# A nanobody against glycine cleavage system H protein

The nanobody covered a patch of the Chloroflexota glycine cleavage system H protein formed by strands, a short helical stretch and adjoining loops, with exposed hydrophobic side chains lying among acidic ones. All structures and binding effects described here were computed, not measured.

Target sequence: MSQNEIRYSKEHEWVKSTEEGLVLIGVTKFAQEQMGDVVYVEIDDVGTSCDQFAKVGEIESVKAVSDLYTPIGGEIVEINQELINNPELVNNDPLNEGWMLKIKVLDIQEINNLMTEEEYNKYIQQL

Starting nanobody: QVQLQESGGGLVQPGGSLRLSCAASGTGSSLLNAGWYRQAPGKERELVASIAGSGYIAYAESVEGRFTISRDNVKNTLYLQMNSLKPEDTAMYYCRDYKTKSWGQGTQVTVSS

Backbone model:
């Protein structure tokens, strides 16, 4: 995965490389618009291993509790601690300060199951 | 151990007001990130209002404009001012502290026409 390349899942999560073998994960602008105001985020503990598309957390908003699924498998190595006191960052800055977890990737080939930005934009236009 | 105790519920006529309080005690409780939830008989518990450590406040659409959440950090107490109450607001109301993932035992609000 090249630096700054973002890939997207059908569940409206994004993945972006940050360092060698490490990726950040969050929800898209489309997703946070659909959720409404986020009030609480819970992510599985650091050290947890997860498969691609597995549930790794929950996002509670004024409308509902939604599951968070990882777009890529690996080990959770960091959780965004800023979301504890500032859950609204998911709404206000979903692609940057609103990131949710960092994963050490096990199999980079899994990105081939994800959408490019162009594919994702077409996908959400058809919803 | 964290203890959350709600109070201020009761029976009120439609259009009336109540003020709920949630007092936190015990190690680690702060109500810095906290919310009010409610559960009517036969229904799932739902978020009513929340306040984040940042000061950000969110309301369920059904209560916006009628309910006001606030917090007193000195007293370690969360409040819910409920105005213009409707029979639909009848429920057990619960306080939640997000940091400790703790719930209170609840206080009953009954709005009777």
């Amino acid at each position: 995965m090249s630096q700054n390349e973002i890939r997207y899942s059908k569940e409206h999560e994004w993945v972006k490389s940050t360092e060698e073998g490490l990726v950040l994960i969050g929800v898209t602008k489309f997703a946070q618009e659909q959720m409404g105001d986020v009030v609480y985020v819970e992510i599985d503990d650091v050290g947890t291993s997860c498969d691609q598309f597995a549930k790794v957390g929950e996002i509670e908003s004024v409308k509902a509790v939604s599951d968070l699924y990882t777009p890529i498998g690996g080990e959770i190595v960091e959780i965004n601690q800023e979301l504890i006191n500032n859950p609204e960052l998911v709404n206000n800055d979903p692609l940057n300060e609103g990131w949710m977890l960092k994963i050490k990737v096990l199999d980079i080939q899994e990105i081939n199951n994800l959408m490019t930005e162009e594919e994702y934009n077409k996908y959400i236009q058809q919803l | 151990q964290v203890q959350l105790q709600e109070s201020g519920g009761g029976l009120v006529q439609p259009g009336g007001s109540l003020r709920l309080s949630c007092a936190a005690s015990g190690t680690g409780s702060s109500l810095l990130n906290a919310g009010w939830y409610r559960q009517a008989p036969g229904k799932e518990r739902e978020l009513v209002a929340s306040i984040a450590g940042s000061g950000y406040i969110a309301y369920a659409e059904s209560v916006e404009g009628r309910f006001t959440i606030s917090r007193d950090n000195v007293k370690n107490t969360l409040y819910l001012q409920m105005n213009s109450l409707k029979p639909e607001d009848t429920a057990m109301y619960y306080c939640r502290d997000y940091k400790t993932k703790s719930w209170g035992q609840g206080t009953q609000v009954t709005v009777s026409s």

Numbering runs sequentially along each chain and follows no antibody scheme. In the starting model, CDR1 and CDR2 met the target's Ile84–Glu88 stretch, with CDR2 also reaching Asp37 and Val39. Framework residues covered target Val39, Glu60 and Val62, while CDR3 met Tyr40, Glu42 and Glu60. Each candidate was made by mutating the current lead, initially this nanobody, and was compared with it.

## 1. p.Asn33His and p.Ser54Asn

This pair was predicted to diminish binding. In CDR1, His33 gained a hydrogen bond to the target's Val39 backbone but lost the one to Asn85. In CDR2, Asn54 added contacts with target Asn86. These gains left the decline without a clear explanation.

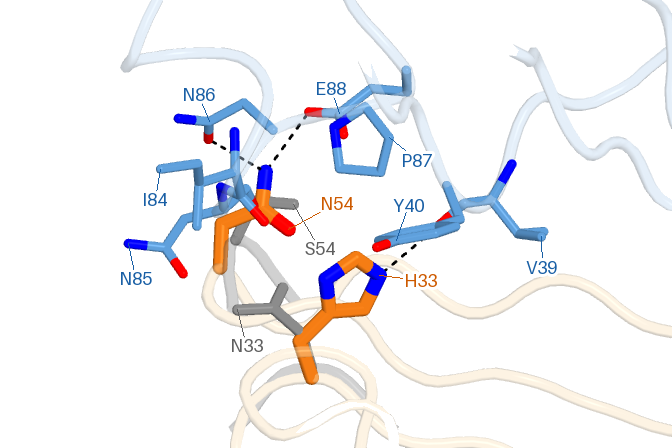
p.Ser54Asn and p.Asn33His near target Val39 and Ile84–Glu88, with old side chains gray, new ones orange and target residues blue. In every panel, a dashed line is a polar contact in that particular model; the text counts only contacts that most of the models share.

## 2. p.Asn33His and p.Ala52Gln

Predicted binding diminished sharply. His33 traded the target's Ile84 backbone for that of Asn85, and CDR2's Gln52 still touched Pro87. However, binder Gly53 and Ser54 lost their main-chain hydrogen bonds to Asn85, suggesting that added bulk had nudged the loop away.

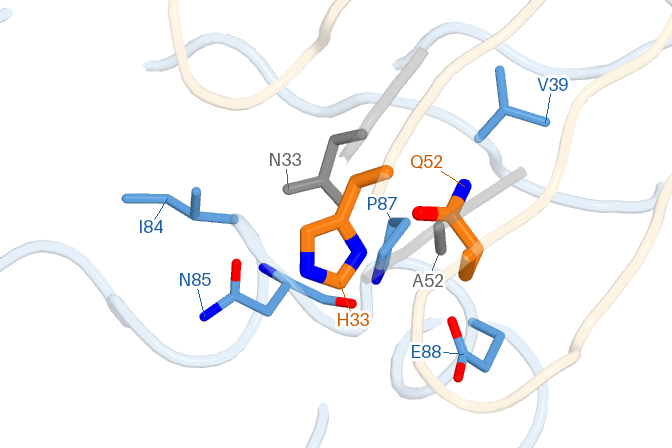
p.Ala52Gln and p.Asn33His beside target Ile84, Asn85 and Pro87.

## 3. p.Ala52Tyr and p.Tyr98Asn

These mutations were predicted to diminish binding greatly, and the complex could not be modelled reliably. Binder Ala52 had rested against target Pro87, and CDR3's Tyr98 against Tyr40. Crowding at the first site or losing an aromatic ring at the second could have been responsible.

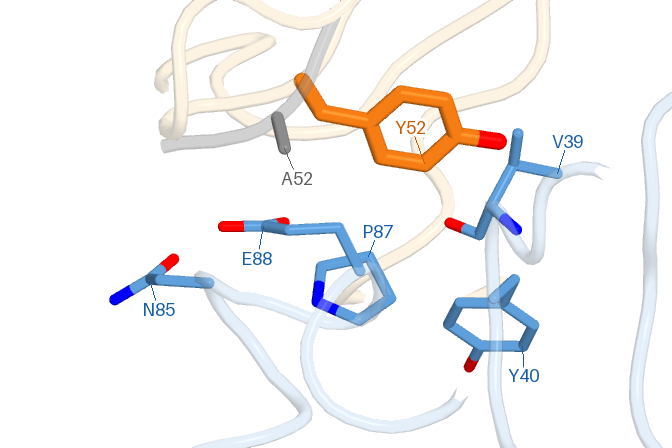
p.Ala52Tyr with target Asn85, Pro87 and Glu88.

## 4. p.Tyr56Phe and p.Ile57Lys

This CDR2 pair was predicted to boost binding and became the current lead. Phe56 still lay against target Asp37 and Glu88, without tyrosine's hydrogen bond to Asp37. Position 57 made no lasting contact before or after, although lysine might suit an acidic target at a distance.

Elsewhere, binder Leu32 settled against Asn85, and Asn33 exchanged its hydrogen bond to Asn85 for one to the Val39 backbone while gaining contact with Pro87. Binder Ala52 drew away from Pro87, and Ser54 lost its main-chain bond to Asn85. Neither mutation could be credited alone.

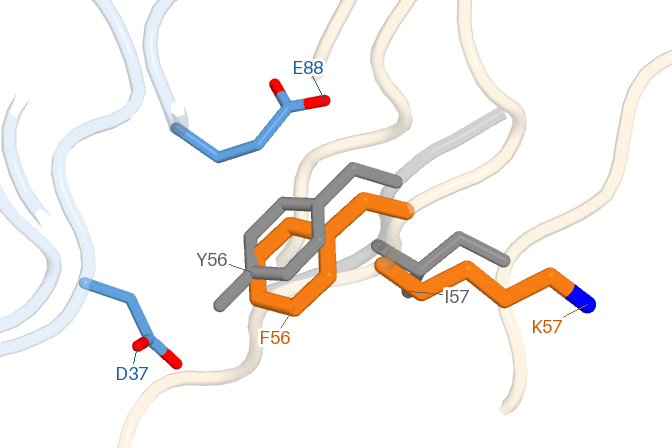
p.Tyr56Phe and p.Ile57Lys with target Asp37 and Glu88.

## 5. p.Leu32Phe and p.Tyr98Glu

A large drop in binding was predicted, with no trustworthy placement of the nanobody. Leu32 had touched target Asn85, and Tyr98 had covered Tyr40. Swapping that ring for a carboxylate on an acidic face was plausibly costly, though phenylalanine may have contributed.

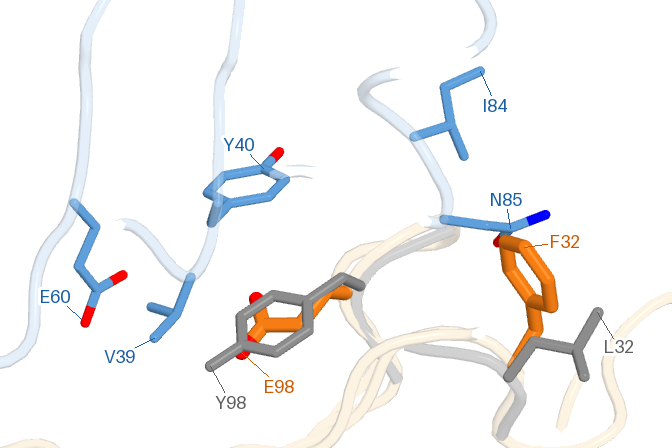
p.Leu32Phe and p.Tyr98Glu, overlaid on the earlier pose, near target Tyr40, Glu60 and Asn85.

## 6. p.Ala52Ser

On its own, this mutation was predicted to boost binding, and it was carried forward. Alanine had only grazed target Asn85, Pro87 and Glu88, whereas serine hydrogen-bonded to Glu88. The hydroxyl apparently gave the carboxylate a partner while adding little volume.

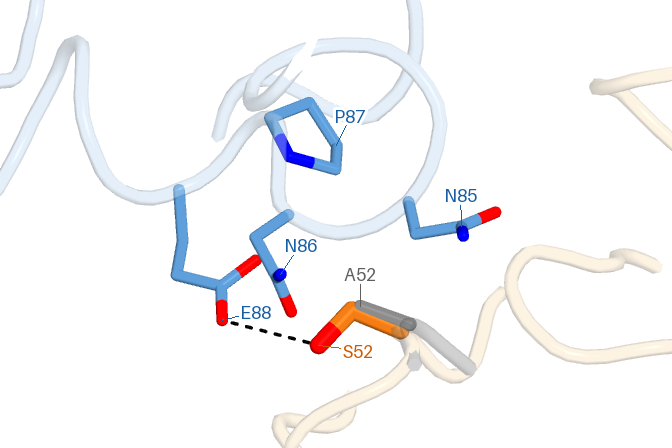
p.Ala52Ser beside target Asn85, Pro87 and Glu88.

## 7. p.Ser50Ile and p.Gly53Thr

Together these were predicted to diminish binding severely, leaving the binding mode uncertain. In CDR2, Ser50 had sat against target Val39, and Gly53 had made a main-chain hydrogen bond with Asn85. Both replacements were β-branched and may have been hard to accommodate.

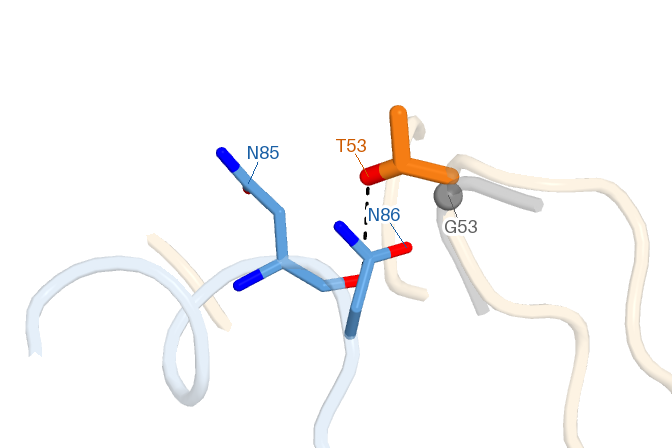
p.Gly53Thr beside target Asn85 and Asn86.

## 8. p.Ser50Arg and p.Tyr59Gly

Modelled binding diminished steeply. Arg50 retained contact with target Val39, bonded to the Val38 backbone and formed a salt bridge with Glu88, but binder Tyr37 no longer rested against Glu60. Position 59, at the end of CDR2, skimmed target Val62 either way. Crowding or a glycine-loosened backbone may have outweighed the new bonds.

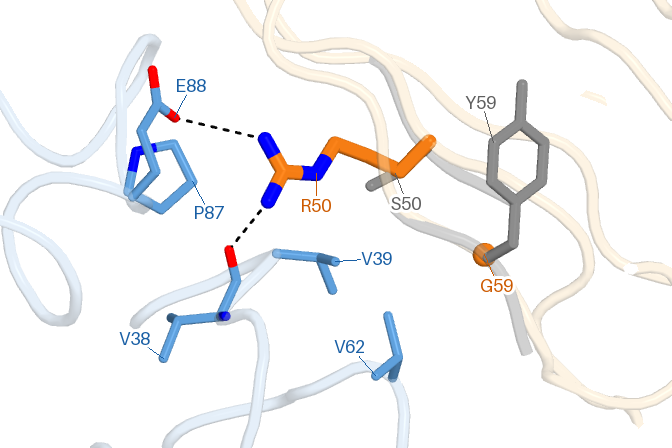
p.Ser50Arg and p.Tyr59Gly with target Val38, Val39, Val62 and Glu88.

## 9. p.Ser50Leu and p.Ser52Ile

This combination was predicted to diminish binding drastically and yielded no dependable complex. It put bulky hydrocarbons where small serines had met target Val39 and Glu88, and removed the hydroxyl that had bonded to the latter. Both size and lost polarity may have mattered.

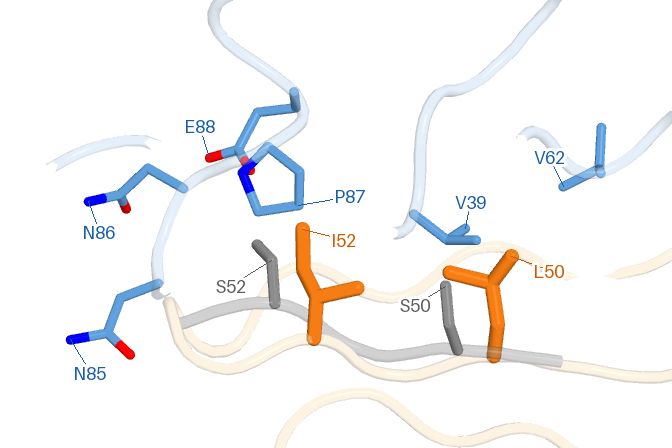
p.Ser52Ile and p.Ser50Leu near target Val39, Pro87 and Glu88.

## 10. p.Leu32Ile and p.Ser50Asp

The prediction was for diminished binding. Ile32 still touched target Asn85 and Asp50 still touched Val39, so the contacts offered no explanation. Burying a charge against valine, near the target's own acids, was one possible cost.

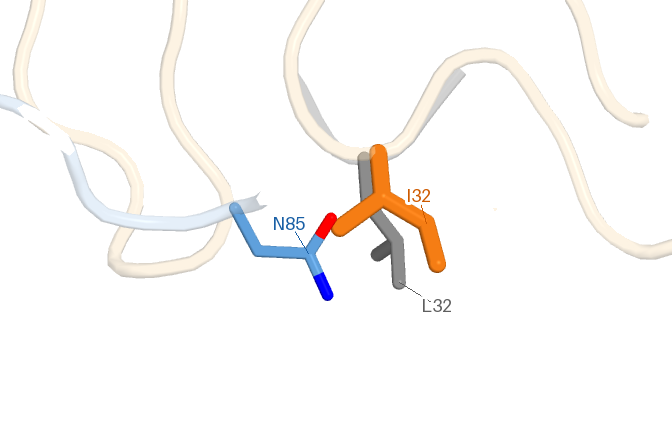
p.Leu32Ile beside target Asn85.

## 11. p.Leu32Phe and p.Ala58Val

Binding was predicted to diminish markedly. Phe32 extended from target Asn85 to Ile84, while CDR2's Val58 stayed against Asp37. Binder Asn33 moved toward Tyr40, losing its bond to the Val39 backbone and its packing against Asn85 and Pro87. New contacts from binder Ser52 to Asn85 and Pro87 apparently did not compensate.

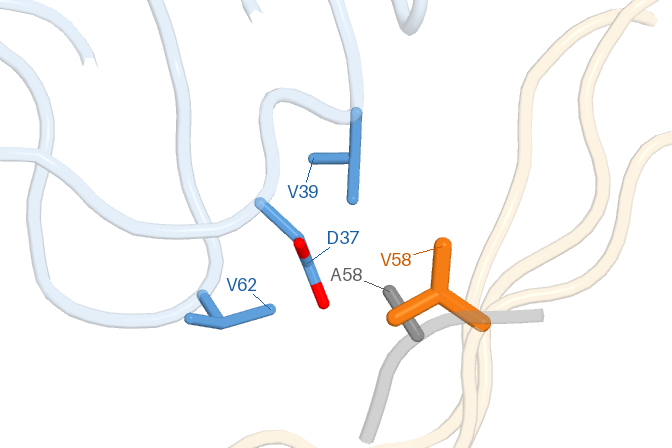
p.Ala58Val with target Asp37, Val39 and Val62.

## 12. p.Phe56Leu and p.Tyr98Ser

Removing these two rings was predicted to diminish binding. Leu56 kept contact with target Glu88 but lost Asp37, and Ser98 kept Tyr40 but lost Val39, which Tyr98 had by then also reached. The smaller side chains probably covered too little surface.

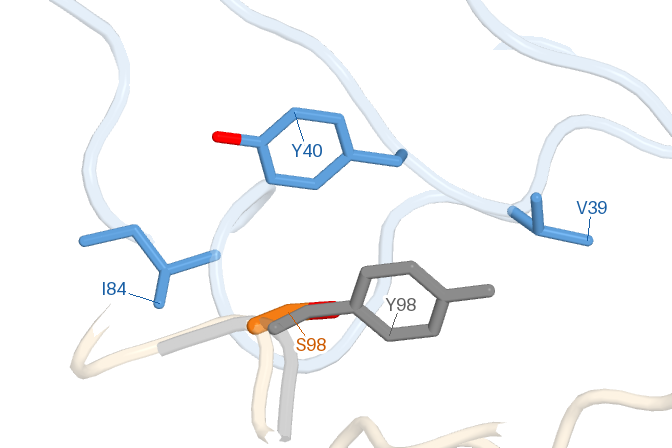
p.Tyr98Ser with target Val39, Tyr40 and Ile84.

## 13. p.Gly53Glu and p.Phe56Arg

A boost in binding was predicted, making this candidate the current lead. Glu53 preserved the main-chain bond with target Asn85, leaned against that residue and hydrogen-bonded to Asn86. Arg56 still lay along target Glu88, but added a salt bridge with Asp37 and a hydrogen bond to the Val38 backbone. A long cation seemed well matched to these acids, although its contribution was not isolated.

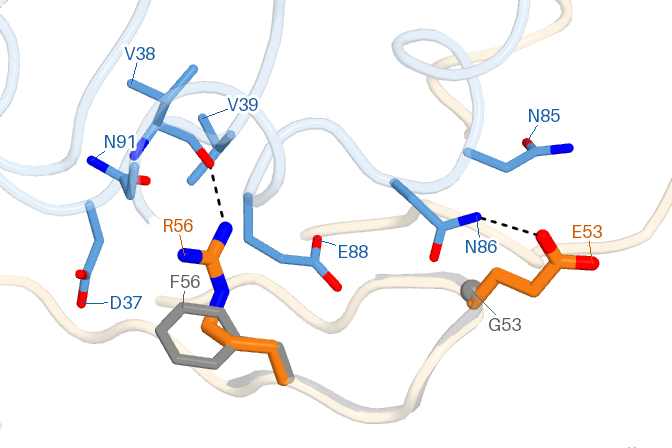
p.Phe56Arg and p.Gly53Glu with target Asp37, Val38, Asn85, Asn86 and Glu88.

## 14. p.Tyr59Trp

Predicted binding was essentially unchanged, and the mutation was not kept. Like tyrosine, tryptophan only brushed target Val62, so the larger ring seemed to have little to engage.

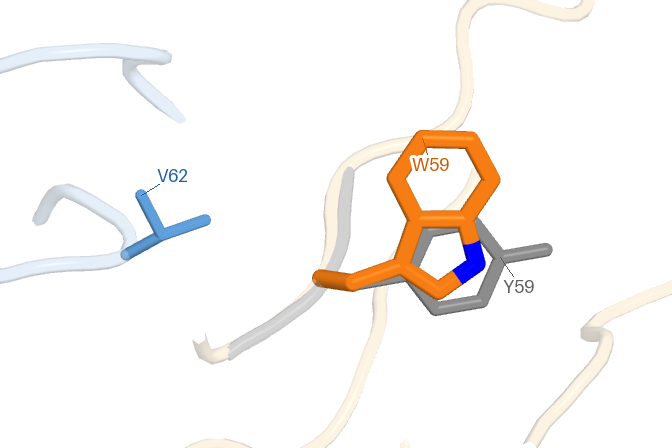
p.Tyr59Trp near target Val62.

## 15. p.Glu53Asn

This mutation made no appreciable difference to predicted binding, and the current lead kept glutamate. Asn53 retained the main-chain bond and packing with target Asn85, while its own position's hydrogen bond to Asn86 and that from binder Ser54 disappeared. Those bonds and the negative charge therefore appeared dispensable.

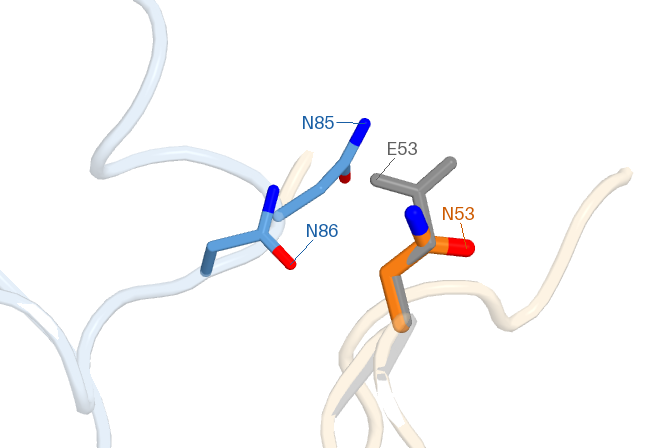
p.Glu53Asn beside target Asn85 and Asn86.

## 16. p.Ser50Asp and p.Tyr59Gln

The pair was predicted to diminish binding substantially. The nanobody shifted on the target: position 50 left Val39, position 59 left Val62, and binder Lys101 lost its salt bridge with Glu42. Aspartate was again a suspect, but losing Tyr59 may have compounded the effect.

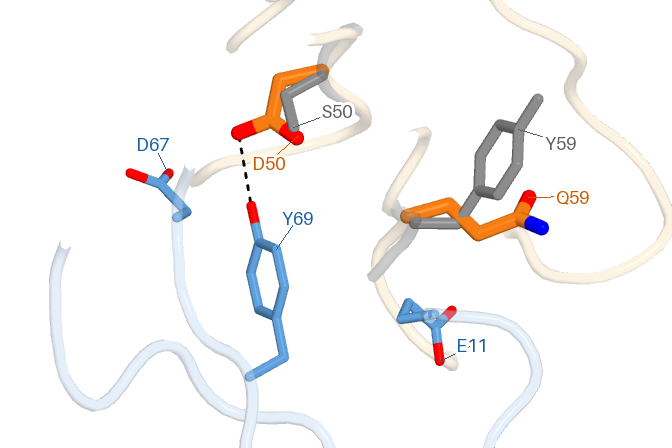
p.Ser50Asp and p.Tyr59Gln, with the earlier binder overlaid on the new pose, near target Glu11, Asp67 and Tyr69.

## 17. p.Glu53Gly and p.Arg56Tyr

Restoring these starting residues was predicted to diminish binding. Gly53 kept only the main-chain bond with target Asn85. Tyr56 touched Asp37 and Glu88 and hydrogen-bonded to Asp37, but lacked arginine's salt bridge and bond to the Val38 backbone. This supported the Glu53–Arg56 pair without separating their effects.

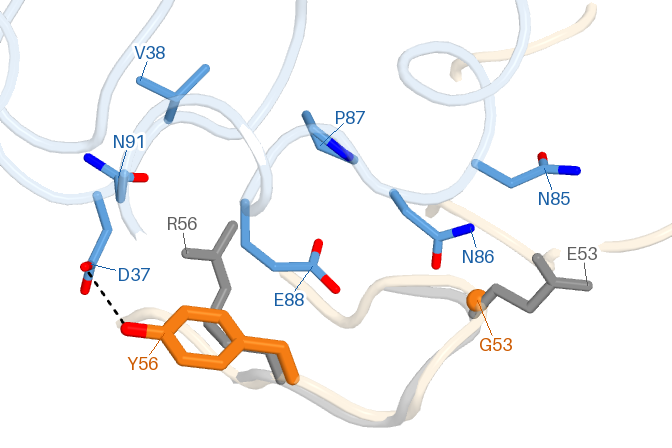
p.Arg56Tyr and p.Glu53Gly with target Asp37, Val38, Asn85 and Glu88.

## 18. p.Ser50Trp

Tryptophan alone was predicted to diminish binding. It reached beyond target Val39 to Pro87 and Glu88, but binder Tyr37 lost its packing against Glu60, and Arg56 lost its bond to the Val38 backbone. The ring seemed to gain surface at its neighbours' expense.

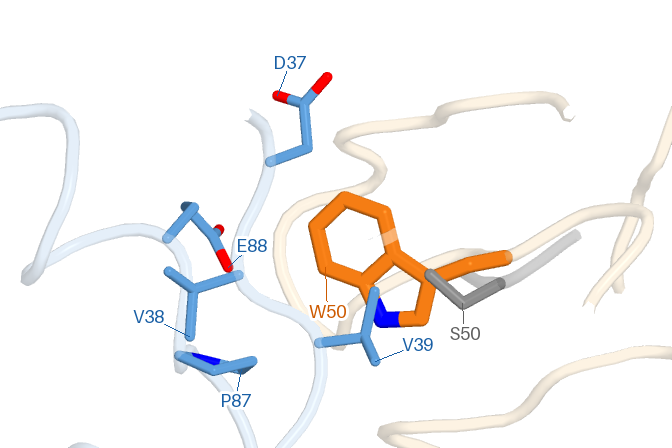
p.Ser50Trp with target Val38, Val39, Pro87 and Glu88.

## 19. p.Ser54Gly and p.Arg96Asp

These mutations were predicted to diminish binding heavily, and no credible pose emerged. Ser54 had hydrogen-bonded to target Asn86 and Glu88. CDR3's Arg96, initially paired with target Glu60, had no persistent contact in the current lead, but reversing its charge could have repelled that acidic region.

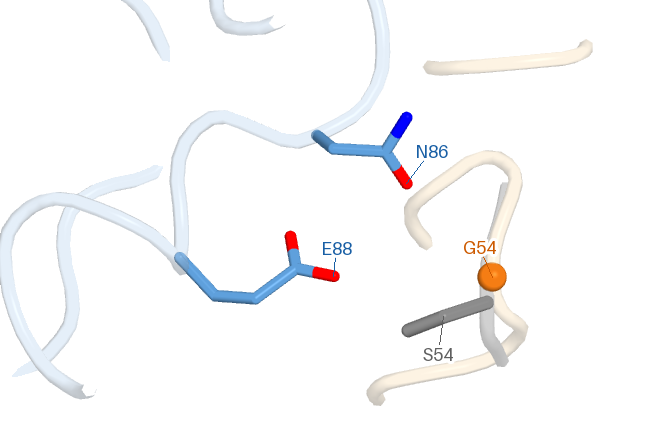
p.Ser54Gly beside target Asn86 and Glu88.

## What the predictions favor

Candidate 13 was the best overall, carrying p.Ala52Ser, p.Gly53Glu, p.Tyr56Arg and p.Ile57Lys. Its interface was modelled with confidence, and it was predicted to bind far better than the starting nanobody.

Final sequence: QVQLQESGGGLVQPGGSLRLSCAASGTGSSLLNAGWYRQAPGKERELVASISESGRKAYAESVEGRFTISRDNVKNTLYLQMNSLKPEDTAMYYCRDYKTKSWGQGTQVTVSS

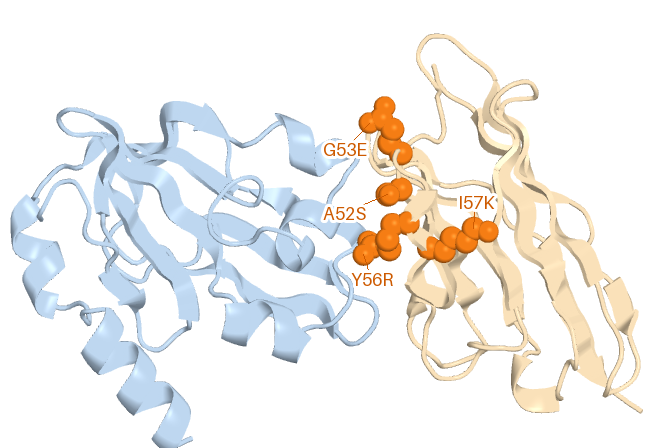
The final complex, with the target pale blue, the nanobody pale orange and side chains that differ from the start as orange spheres.

The predictions favored hydrogen-bond donors facing the target's acids: small serines at binder positions 52 and 54 for Glu88, and arginine at 56 for Asp37. Only Ser52's benefit was shown in isolation. At binder position 53, glutamate and asparagine served about equally against target Asn85.

Around these, the preferred designs retained binder Leu32 and Asn33 by the target's Ile84–Pro87 stretch, little Ser50 over Val39, Ala58 by Asp37 and aromatic Tyr98 over Val39 and Tyr40. Binder Tyr37, Leu47 and Lys101 met target Glu60, the two valines at 39 and 62, and Glu42, respectively, but were never varied.

The predictions argued against bulk at binder positions 50 and 52, acids at 50, 96 or 98, and loss of the ring at 98, though most of that evidence came from paired mutations. Extra contacts were best sought where they left the surrounding ones intact.